# Side-chain edits in a nanobody against a Drosophila cubilin CUB domain

Target, a CUB domain of the Drosophila melanogaster cubilin homolog: CDYKLNNEQGTITSPGYPNLTRSDRICTYTISTATNTVISLKRIDFQLTNGESDDDDNDECLTTNLRINDGLNRKILGPYCGKNQPEENFVSETNYLQLHLSTDVDSMGRGFKFEYRAL

Starting nanobody: QVQLQESGGGLVQPGGSLRLSCAASGFTLYERPMSWVRQAPEKGLEWVSTISSFDDKTYYKDSVKGRFTVSRDNAKNTLYLQMNSLKPEDAAQYYCARNVTHKSISRLEGKGLRGQGTQVTVSS

Modelled complex:
């Protein structure tokens, strides 16, 4: 799944939110806004975990995670899962921002919901 | 269609070195955690190493730490395992696997392995 978001504001939800779809895949959300803008990303909801096993694997976020990719791999934040949450309010350095959702068959949680806008 | 093709195995003496390759198709290797696993005769699959997506953080089984190095070449969509100071206990069929950690390795024993693997033999 690959989503292109070209509006100056919008809402982003994980597939199946608020019931995360359990599948072995990567979904990419690409946000592009007007030149000379930056992107404000507000976390509305975030819950990603992998199985009911030990918290140590969730602390490493190896197969179930969200990563925030600012400026085409210039700055990659995360991985986020479990107790490692993305910032409630994040502002990018550029007008180009990607969110990478990684899941597998053991992924659990509601998924995520963000709101973004160009500043 | 996801495919993984391992190569680079062979016969070496104890203390020798080999470099394994895993060519991936049907997905972008950089965007997935990738692991090396191995299987010796009479044993199940054993996790060896993992390289994380995007940030290239690496993880190793304690017995290979310091001797093995996992890496990838994103332009060639290829994963590597550099094996130095090889020991007889490292002899096994080596496979690469995507989206796998040491806790999820058992999912591979059925239909999880995509390639034929590559044999590493260390003379006694």
């Amino acid at each position: 799944c690959d989503y292109k978001l070209n509006n100056e504001q919008g809402t982003i939800t994980s597939p199946g939110y608020p019931n995360l779809t359990r599948s072995d895949r990567i979904c990419t959300y690409t946000i592009s806004t007007a030149t000379n803008t930056v992107i404000s990303l507000k976390r509305i909801d975030f819950q990603l975990t992998n199985g009911e096993s030990d918290d140590d694997d969730n602390d490493e976020c190896l197969t179930t995670n969200l990563r925030i990719n600012d400026g085409l791999n210039r700055k990659i934040l995360g991985p986020y899962c479990g107790k490692n949450q993305p910032e409630e309010n994040f502002v990018s350095e550029t007008n180009y921002l990607q969110l990478h959702l990684s899941t597998d068959v053991d992924s659990m949680g509601r998924g995520f919901k963000f709101e973004y806008r160009a500043l | 269609q996801v495919q993984l093709q391992e190569s680079g195995g062979g016969l070496v003496q104890p203390g020798g070195s080999l470099r394994l390759s895993c060519a991936a198709s049907g997905f972008t290797l950089y965007e997935r955690p990738m692991s090396w696993v191995r299987q010796a005769p009479e044993k199940g699959l054993e996790w060896v190493s993992t390289i994380s997506s995007f940030d290239d953080k690496t993880y190793y089984k304690d017995s290979v730490k310091g001797r093995f190095t996992v890496s990838r070449d994103n332009a060639k969509n290829t994963l590597y395992l550099q094996m130095n100071s090889l020991k007889p206990e490292d002899a096994a069929q080596y496979y690469c696997a995507r989206n796998v950690t040491h806790k999820s390795i058992s999912r591979l024993e059925g239909k999880g392995l995509r390639g034929q693997g590559t044999q590493v033999t260390v003379s006694s």

The target site spans strand residues Arg67, Ile76 and His100 and loops carrying Asp24 to Ile26, Leu62, Thr63 and Thr103 to Asp106. The binder meets it with all three complementarity-determining regions (CDRs). Numbering is sequential along each chain, without an antibody scheme, and every edit is in the binder. All structures and outcomes here are computed, not measured.

## Round 1

Arginine 32 to glutamate alters a CDR1 residue that forms a salt bridge with target Asp24 and lies against Arg25 and Ile26. The design ranks about level with the start, which remains the reference, or best design so far. Glu32 touches only target Ile26, but binder Arg107 picks up Asp24, perhaps compensating.

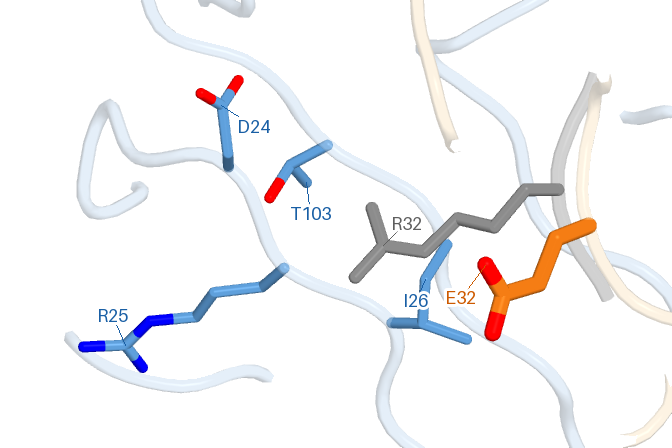
Arginine 32 (old side chain, gray) to glutamate (new, orange), with target Asp24, Arg25 and Ile26 in blue. Here and below, any dashes link polar atoms that lie close in one sampled model; the text follows the consensus of the predictions, so the two can differ.

## Round 2

Arginine 32 to tyrosine replaces the same partner of target Asp24. This design ranks better and becomes the reference. Tyr32 gives up the salt bridge but still rests on target Arg25 and Ile26, suggesting that an aromatic ring suits this patch more than a charge does.

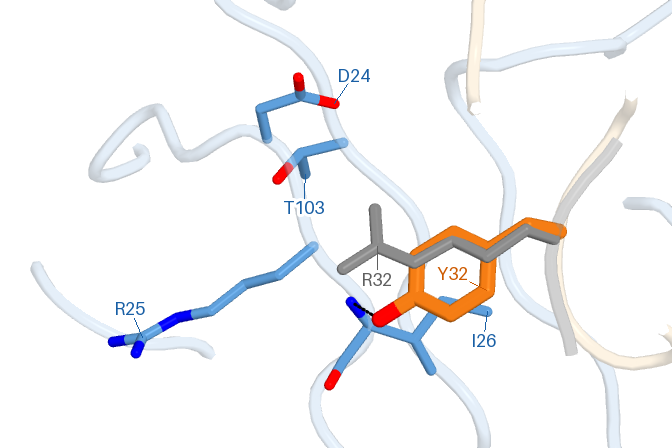
Arginine 32 to tyrosine, with target Asp24, Arg25 and Ile26.

## Round 3

Serine 53 to arginine in CDR2 accompanies arginine 107 to phenylalanine in CDR3. The serine hydrogen-bonds to target Arg67, while Arg107 pairs with target Asp104 and touches Val105. The pair ranks far worse and is dropped. No reliable pose emerges; repulsion from target Arg67 and the lost salt bridge are both plausible causes.

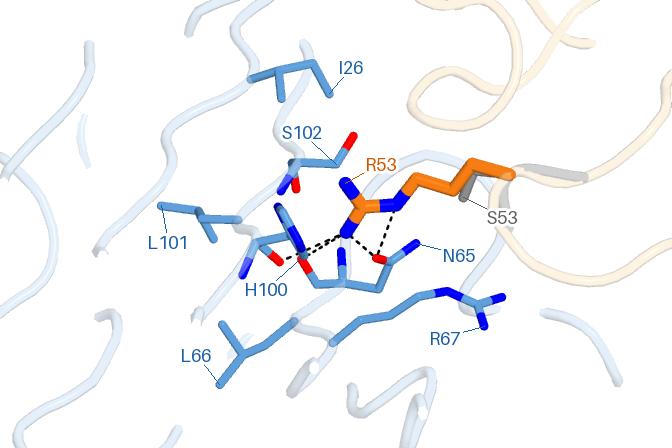
Serine 53 to arginine, with target Asn65, Arg67 and His100.

## Round 4

CDR1 takes glutamate 31 to phenylalanine and proline 33 to glutamate. Glu31 grazes target Ile26 and His100, and Pro33 sits against target Thr63. The result ranks far worse, so the reference stands. The complex is too uncertain to interpret, though a carboxylate may be unwelcome near target Leu62 and Thr63.

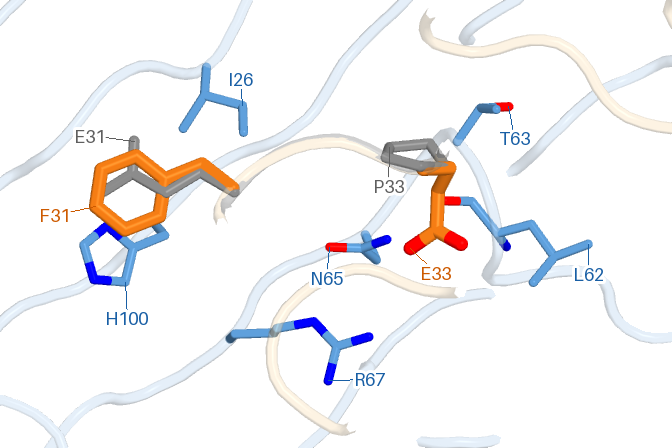
Glutamate 31 to phenylalanine and proline 33 to glutamate, with target Ile26, Thr63 and His100.

## Round 5

Serine 106 to arginine changes a CDR3 residue with no lasting target contact. The ranking is essentially unchanged, and the edit is set aside. The arginine finds no steady partner either, which probably explains the indifference.

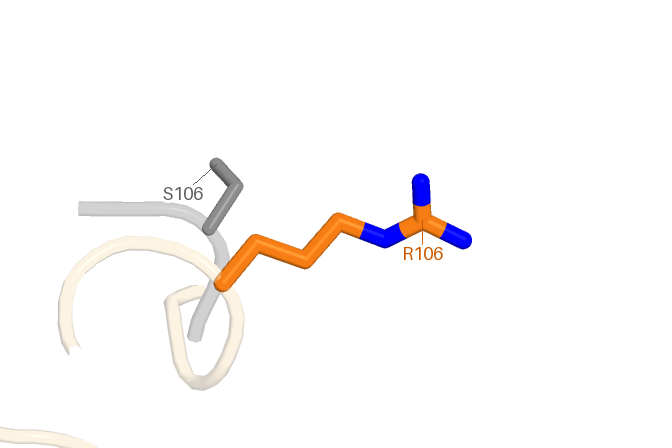
Serine 106 to arginine, with no target residue near enough to draw.

## Round 6

Proline 33 to asparagine comes with phenylalanine 54 to glutamine. The proline contacts target Thr63, and the CDR2 phenylalanine nestles against target Arg67, Ile76 and His100. Together they rank far worse and are discarded. The binder cannot be placed confidently, possibly because two nonpolar contact residues turn polar.

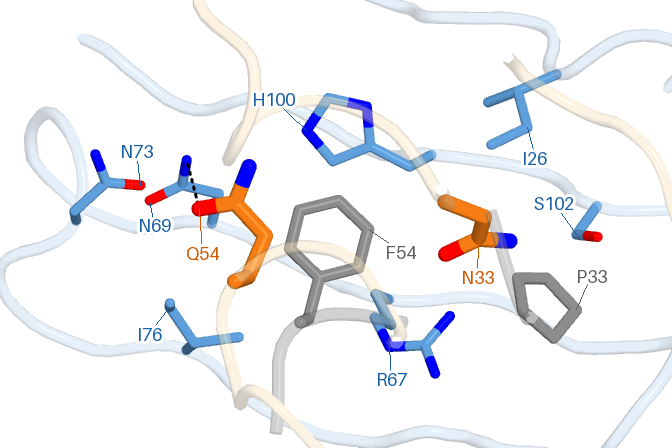
Proline 33 to asparagine and phenylalanine 54 to glutamine, with target Arg67, Ile76 and His100.

## Round 7

Serine 52 to tyrosine enlarges a CDR2 residue that just brushes target Leu62. It ranks far worse, and serine stays. Tyr52 contacts target Leu62, Asn65 and Arg67, but the binder shifts, parting its Tyr32 from target Arg25 and its Pro33 from Thr63. The added bulk appears to cost more than its contacts return.

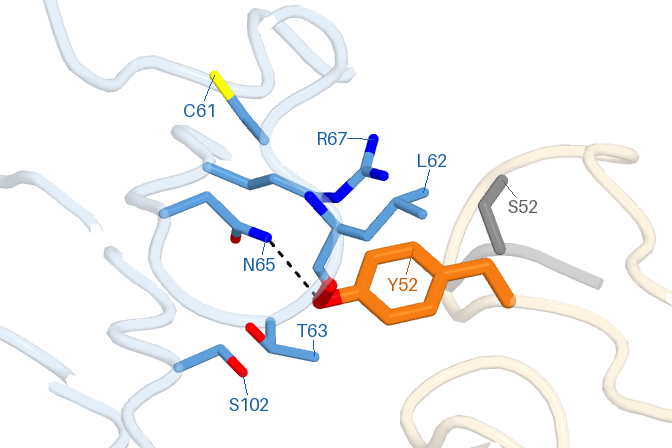
Serine 52 to tyrosine, with target Leu62, Asn65 and Arg67.

## Round 8

Tyrosine 32 to isoleucine and serine 52 to leucine replace the ring on target Arg25 and Ile26 and the light contact with Leu62. The variant ranks worse and is not kept. Ile32 reaches only target Ile26. Leu52 meets target Leu62, but binder Tyr59 loses that contact and binder Pro33 leaves target Thr63. Either edit could be responsible.

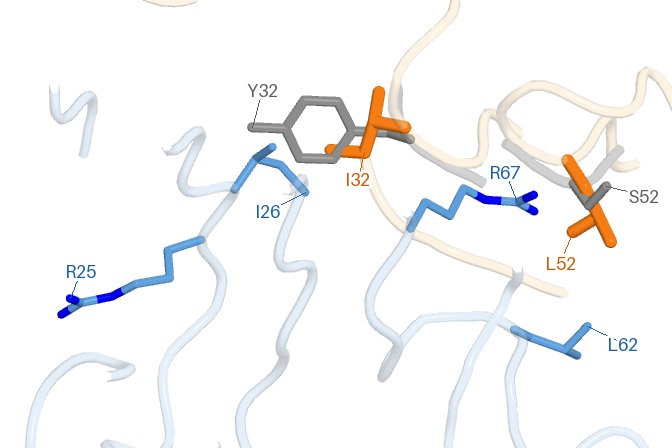
Tyrosine 32 to isoleucine and serine 52 to leucine, with target Arg25, Ile26 and Leu62.

## Round 9

Serine 53 to glycine is paired with serine 104 to lysine. Ser53 hydrogen-bonds to target Arg67, whereas Ser104 in CDR3 has no steady partner. Ranking better, this design becomes the reference. Gly53 retains the backbone bond to target Arg67, and Lys104 adds a hydrogen bond to target Asn50 and a salt bridge to Asp106. Charge complementarity is a plausible reason, although the glycine may also contribute.

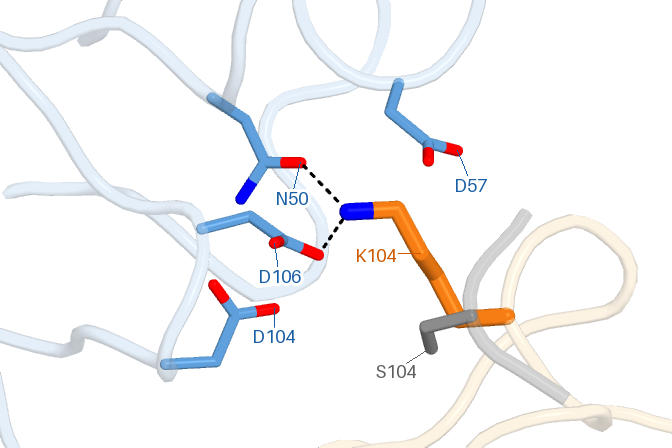
Serine 104 to lysine, with target Asn50, Asp57, Asp104 and Asp106.

## Round 10

CDR3 receives arginine 98 to aspartate and lysine 104 to tyrosine. Arg98 bonds to the backbone of target Asp24, and Lys104 engages target Asn50 and Asp106. The combination ranks worse, leaving the reference in place. Asp98 has no stable contact, and Tyr104 keeps both neighbors but no salt bridge. Losing positive charge probably suits this acidic surface poorly.

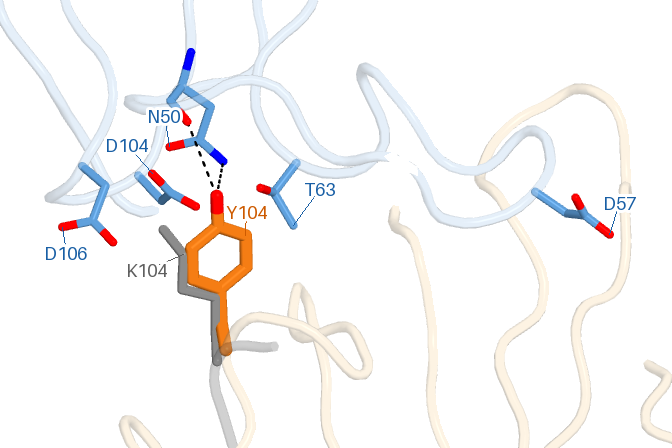
Lysine 104 to tyrosine, with target Asn50 and Asp106.

## Round 11

Phenylalanine 54 to leucine exchanges the ring lying against target Arg67, Ile76 and His100. This single edit ranks far worse and is rejected. Leu54 still touches target Arg67 and His100 but misses Ile76. Hydrophobicity alone seems insufficient; the ring's reach and flat face likely matter.

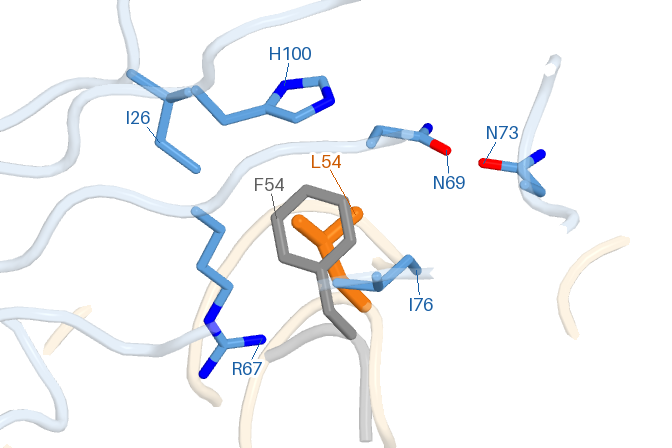
Phenylalanine 54 to leucine, with target Arg67, Ile76 and His100.

## Round 12

Phenylalanine 54 to isoleucine replaces the same ring, while arginine 107 to leucine replaces a salt-bridge partner of target Asp104. The design ranks far worse than the reference, which holds. No dependable pose is predicted. Round 11 suggests that losing the ring could suffice, but these edits are not separated.

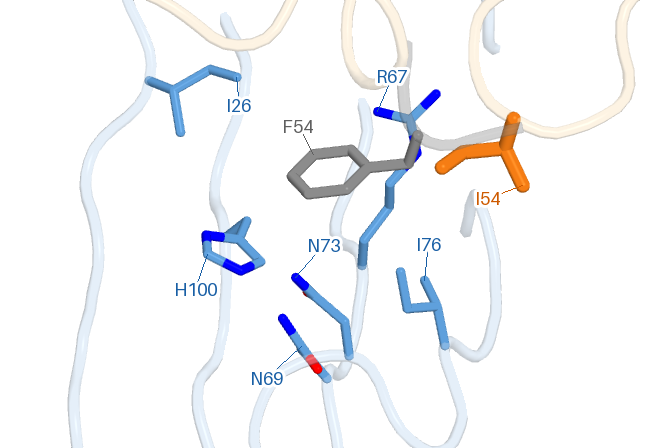
Phenylalanine 54 to isoleucine, with target Arg67, Ile76 and His100.

## Round 13

Tyrosine 32 to lysine joins lysine 104 to tyrosine. Tyr32 covers target Arg25 and Ile26 and bonds to the Ile26 backbone; Lys104 reaches target Asn50 and Asp106. The exchange ranks far worse and is dropped. Lys32 gains a salt bridge to target Asp24 and new hydrogen bonds, while Tyr104 trades its predecessor's salt bridge for packing. These contacts do not readily explain so large a fall.

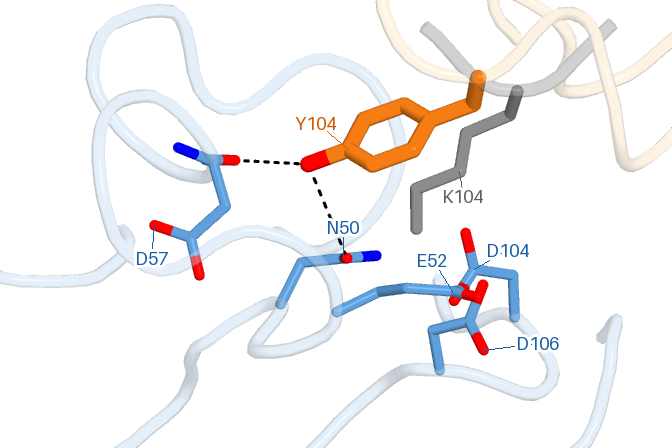
Lysine 104 to tyrosine, with target Asn50, Glu52 and Asp57.

## Round 14

Tyrosine 32 to arginine and arginine 107 to glycine alter the contacts with target Arg25 and Ile26, and with target Asp104, respectively. The ranking is far worse, and neither edit survives. Arg32 regains target Asp24, Gly107 holds nothing steadily, and the binder moves. Round 2 suggests the reversion accounts for part of the loss.

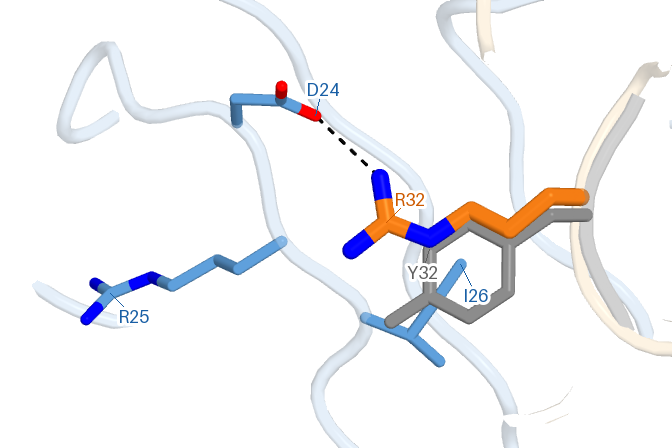
Tyrosine 32 to arginine, with target Asp24, Arg25 and Ile26.

## Round 15

Proline 33 to leucine is combined with serine 106 to arginine. The proline leans on target Thr63, and the serine lacks a regular contact. The design ranks better, and both edits enter the reference. Leu33 settles against target Leu62, while Arg106 remains unengaged. Since the arginine alone makes little difference in round 5, the hydrophobic leucine contact is the likelier cause.

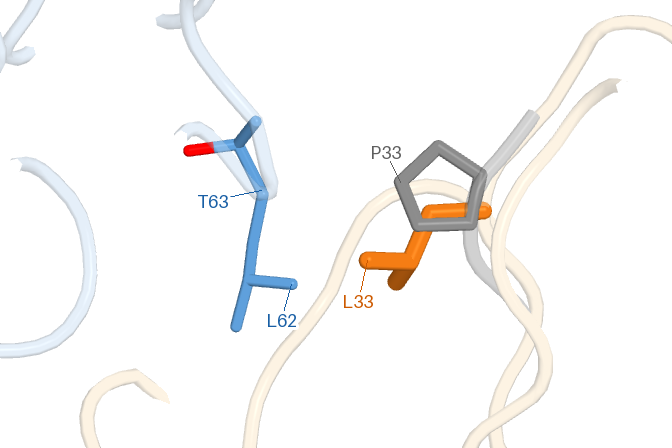
Proline 33 to leucine, with target Leu62 and Thr63.

## Round 16

Tyrosine 32 to asparagine puts a small amide where the ring meets target Arg25 and Ile26. It ranks worse, so tyrosine remains. Asn32 scarcely reaches target Ile26, and binder Arg98 loses its bond to target Asp24. Asparagine is probably too short to cover this patch.

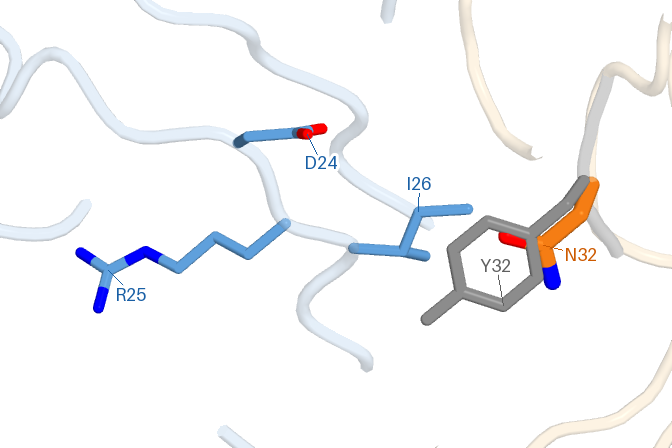
Tyrosine 32 to asparagine, with target Asp24, Arg25 and Ile26.

## Round 17

Asparagine 99 to glycine and lysine 104 to arginine both fall in CDR3. Asn99 touches target Thr63 and bonds to the Thr103 backbone; Lys104 now engages target Asn50, Asp57, Asp104 and Asp106. The variant ranks about the same, and the reference is retained. Gly99 only skims target Thr63, while Arg104 bonds to target Asn50, Asp55 and Asp106. Either cation may serve, unless the two edits offset each other.

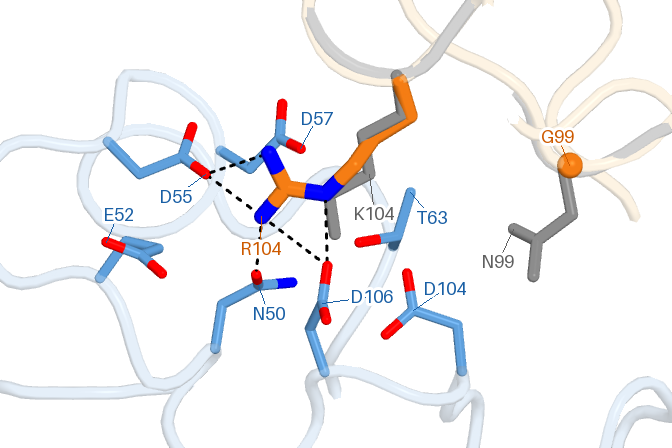
Asparagine 99 to glycine and lysine 104 to arginine, with target Asn50, Asp55, Thr63 and Asp106.

## The best design and what the target favors

The round 15 design is the best overall and ranks far better than the start. It carries Tyr32, Leu33, Gly53, Lys104 and Arg106, and its interface is predicted with confidence.

Final nanobody: QVQLQESGGGLVQPGGSLRLSCAASGFTLYEYLMSWVRQAPEKGLEWVSTISGFDDKTYYKDSVKGRFTVSRDNAKNTLYLQMNSLKPEDAAQYYCARNVTHKKIRRLEGKGLRGQGTQVTVSS

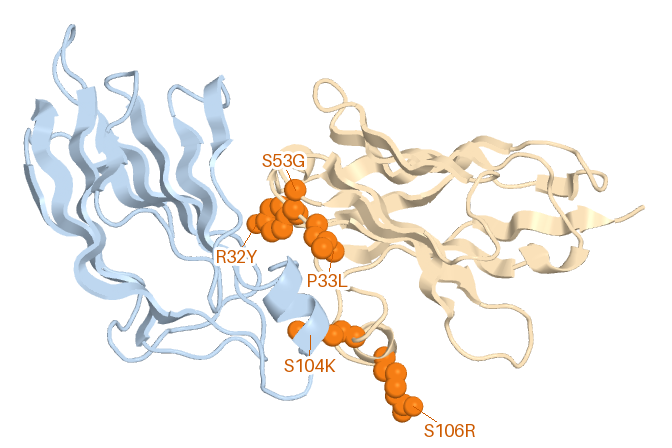
The final complex, with the target pale blue, the binder pale orange and side chains that differ from the start as orange spheres.

The predictions favor two aromatic anchors on the binder: Phe54 against target Arg67, Ile76 and His100, and Tyr32 over target Arg25 and Ile26. Leucine at binder position 33 appears to suit target Leu62. The better-ranked designs keep binder positions 52 and 53 small, with binder Asp55 paired to target Arg67. They also carry a cationic CDR3, with Arg98 at target Asp24 and with Arg107 and a lysine or arginine at 104 facing the aspartates around target Asp106.

The predictions argue against replacing either ring, adding bulk at binder position 52 and, on evidence from paired edits only, removing positive charge from CDR3. Extra contacts are no assurance of better predicted binding, particularly when they displace existing ones.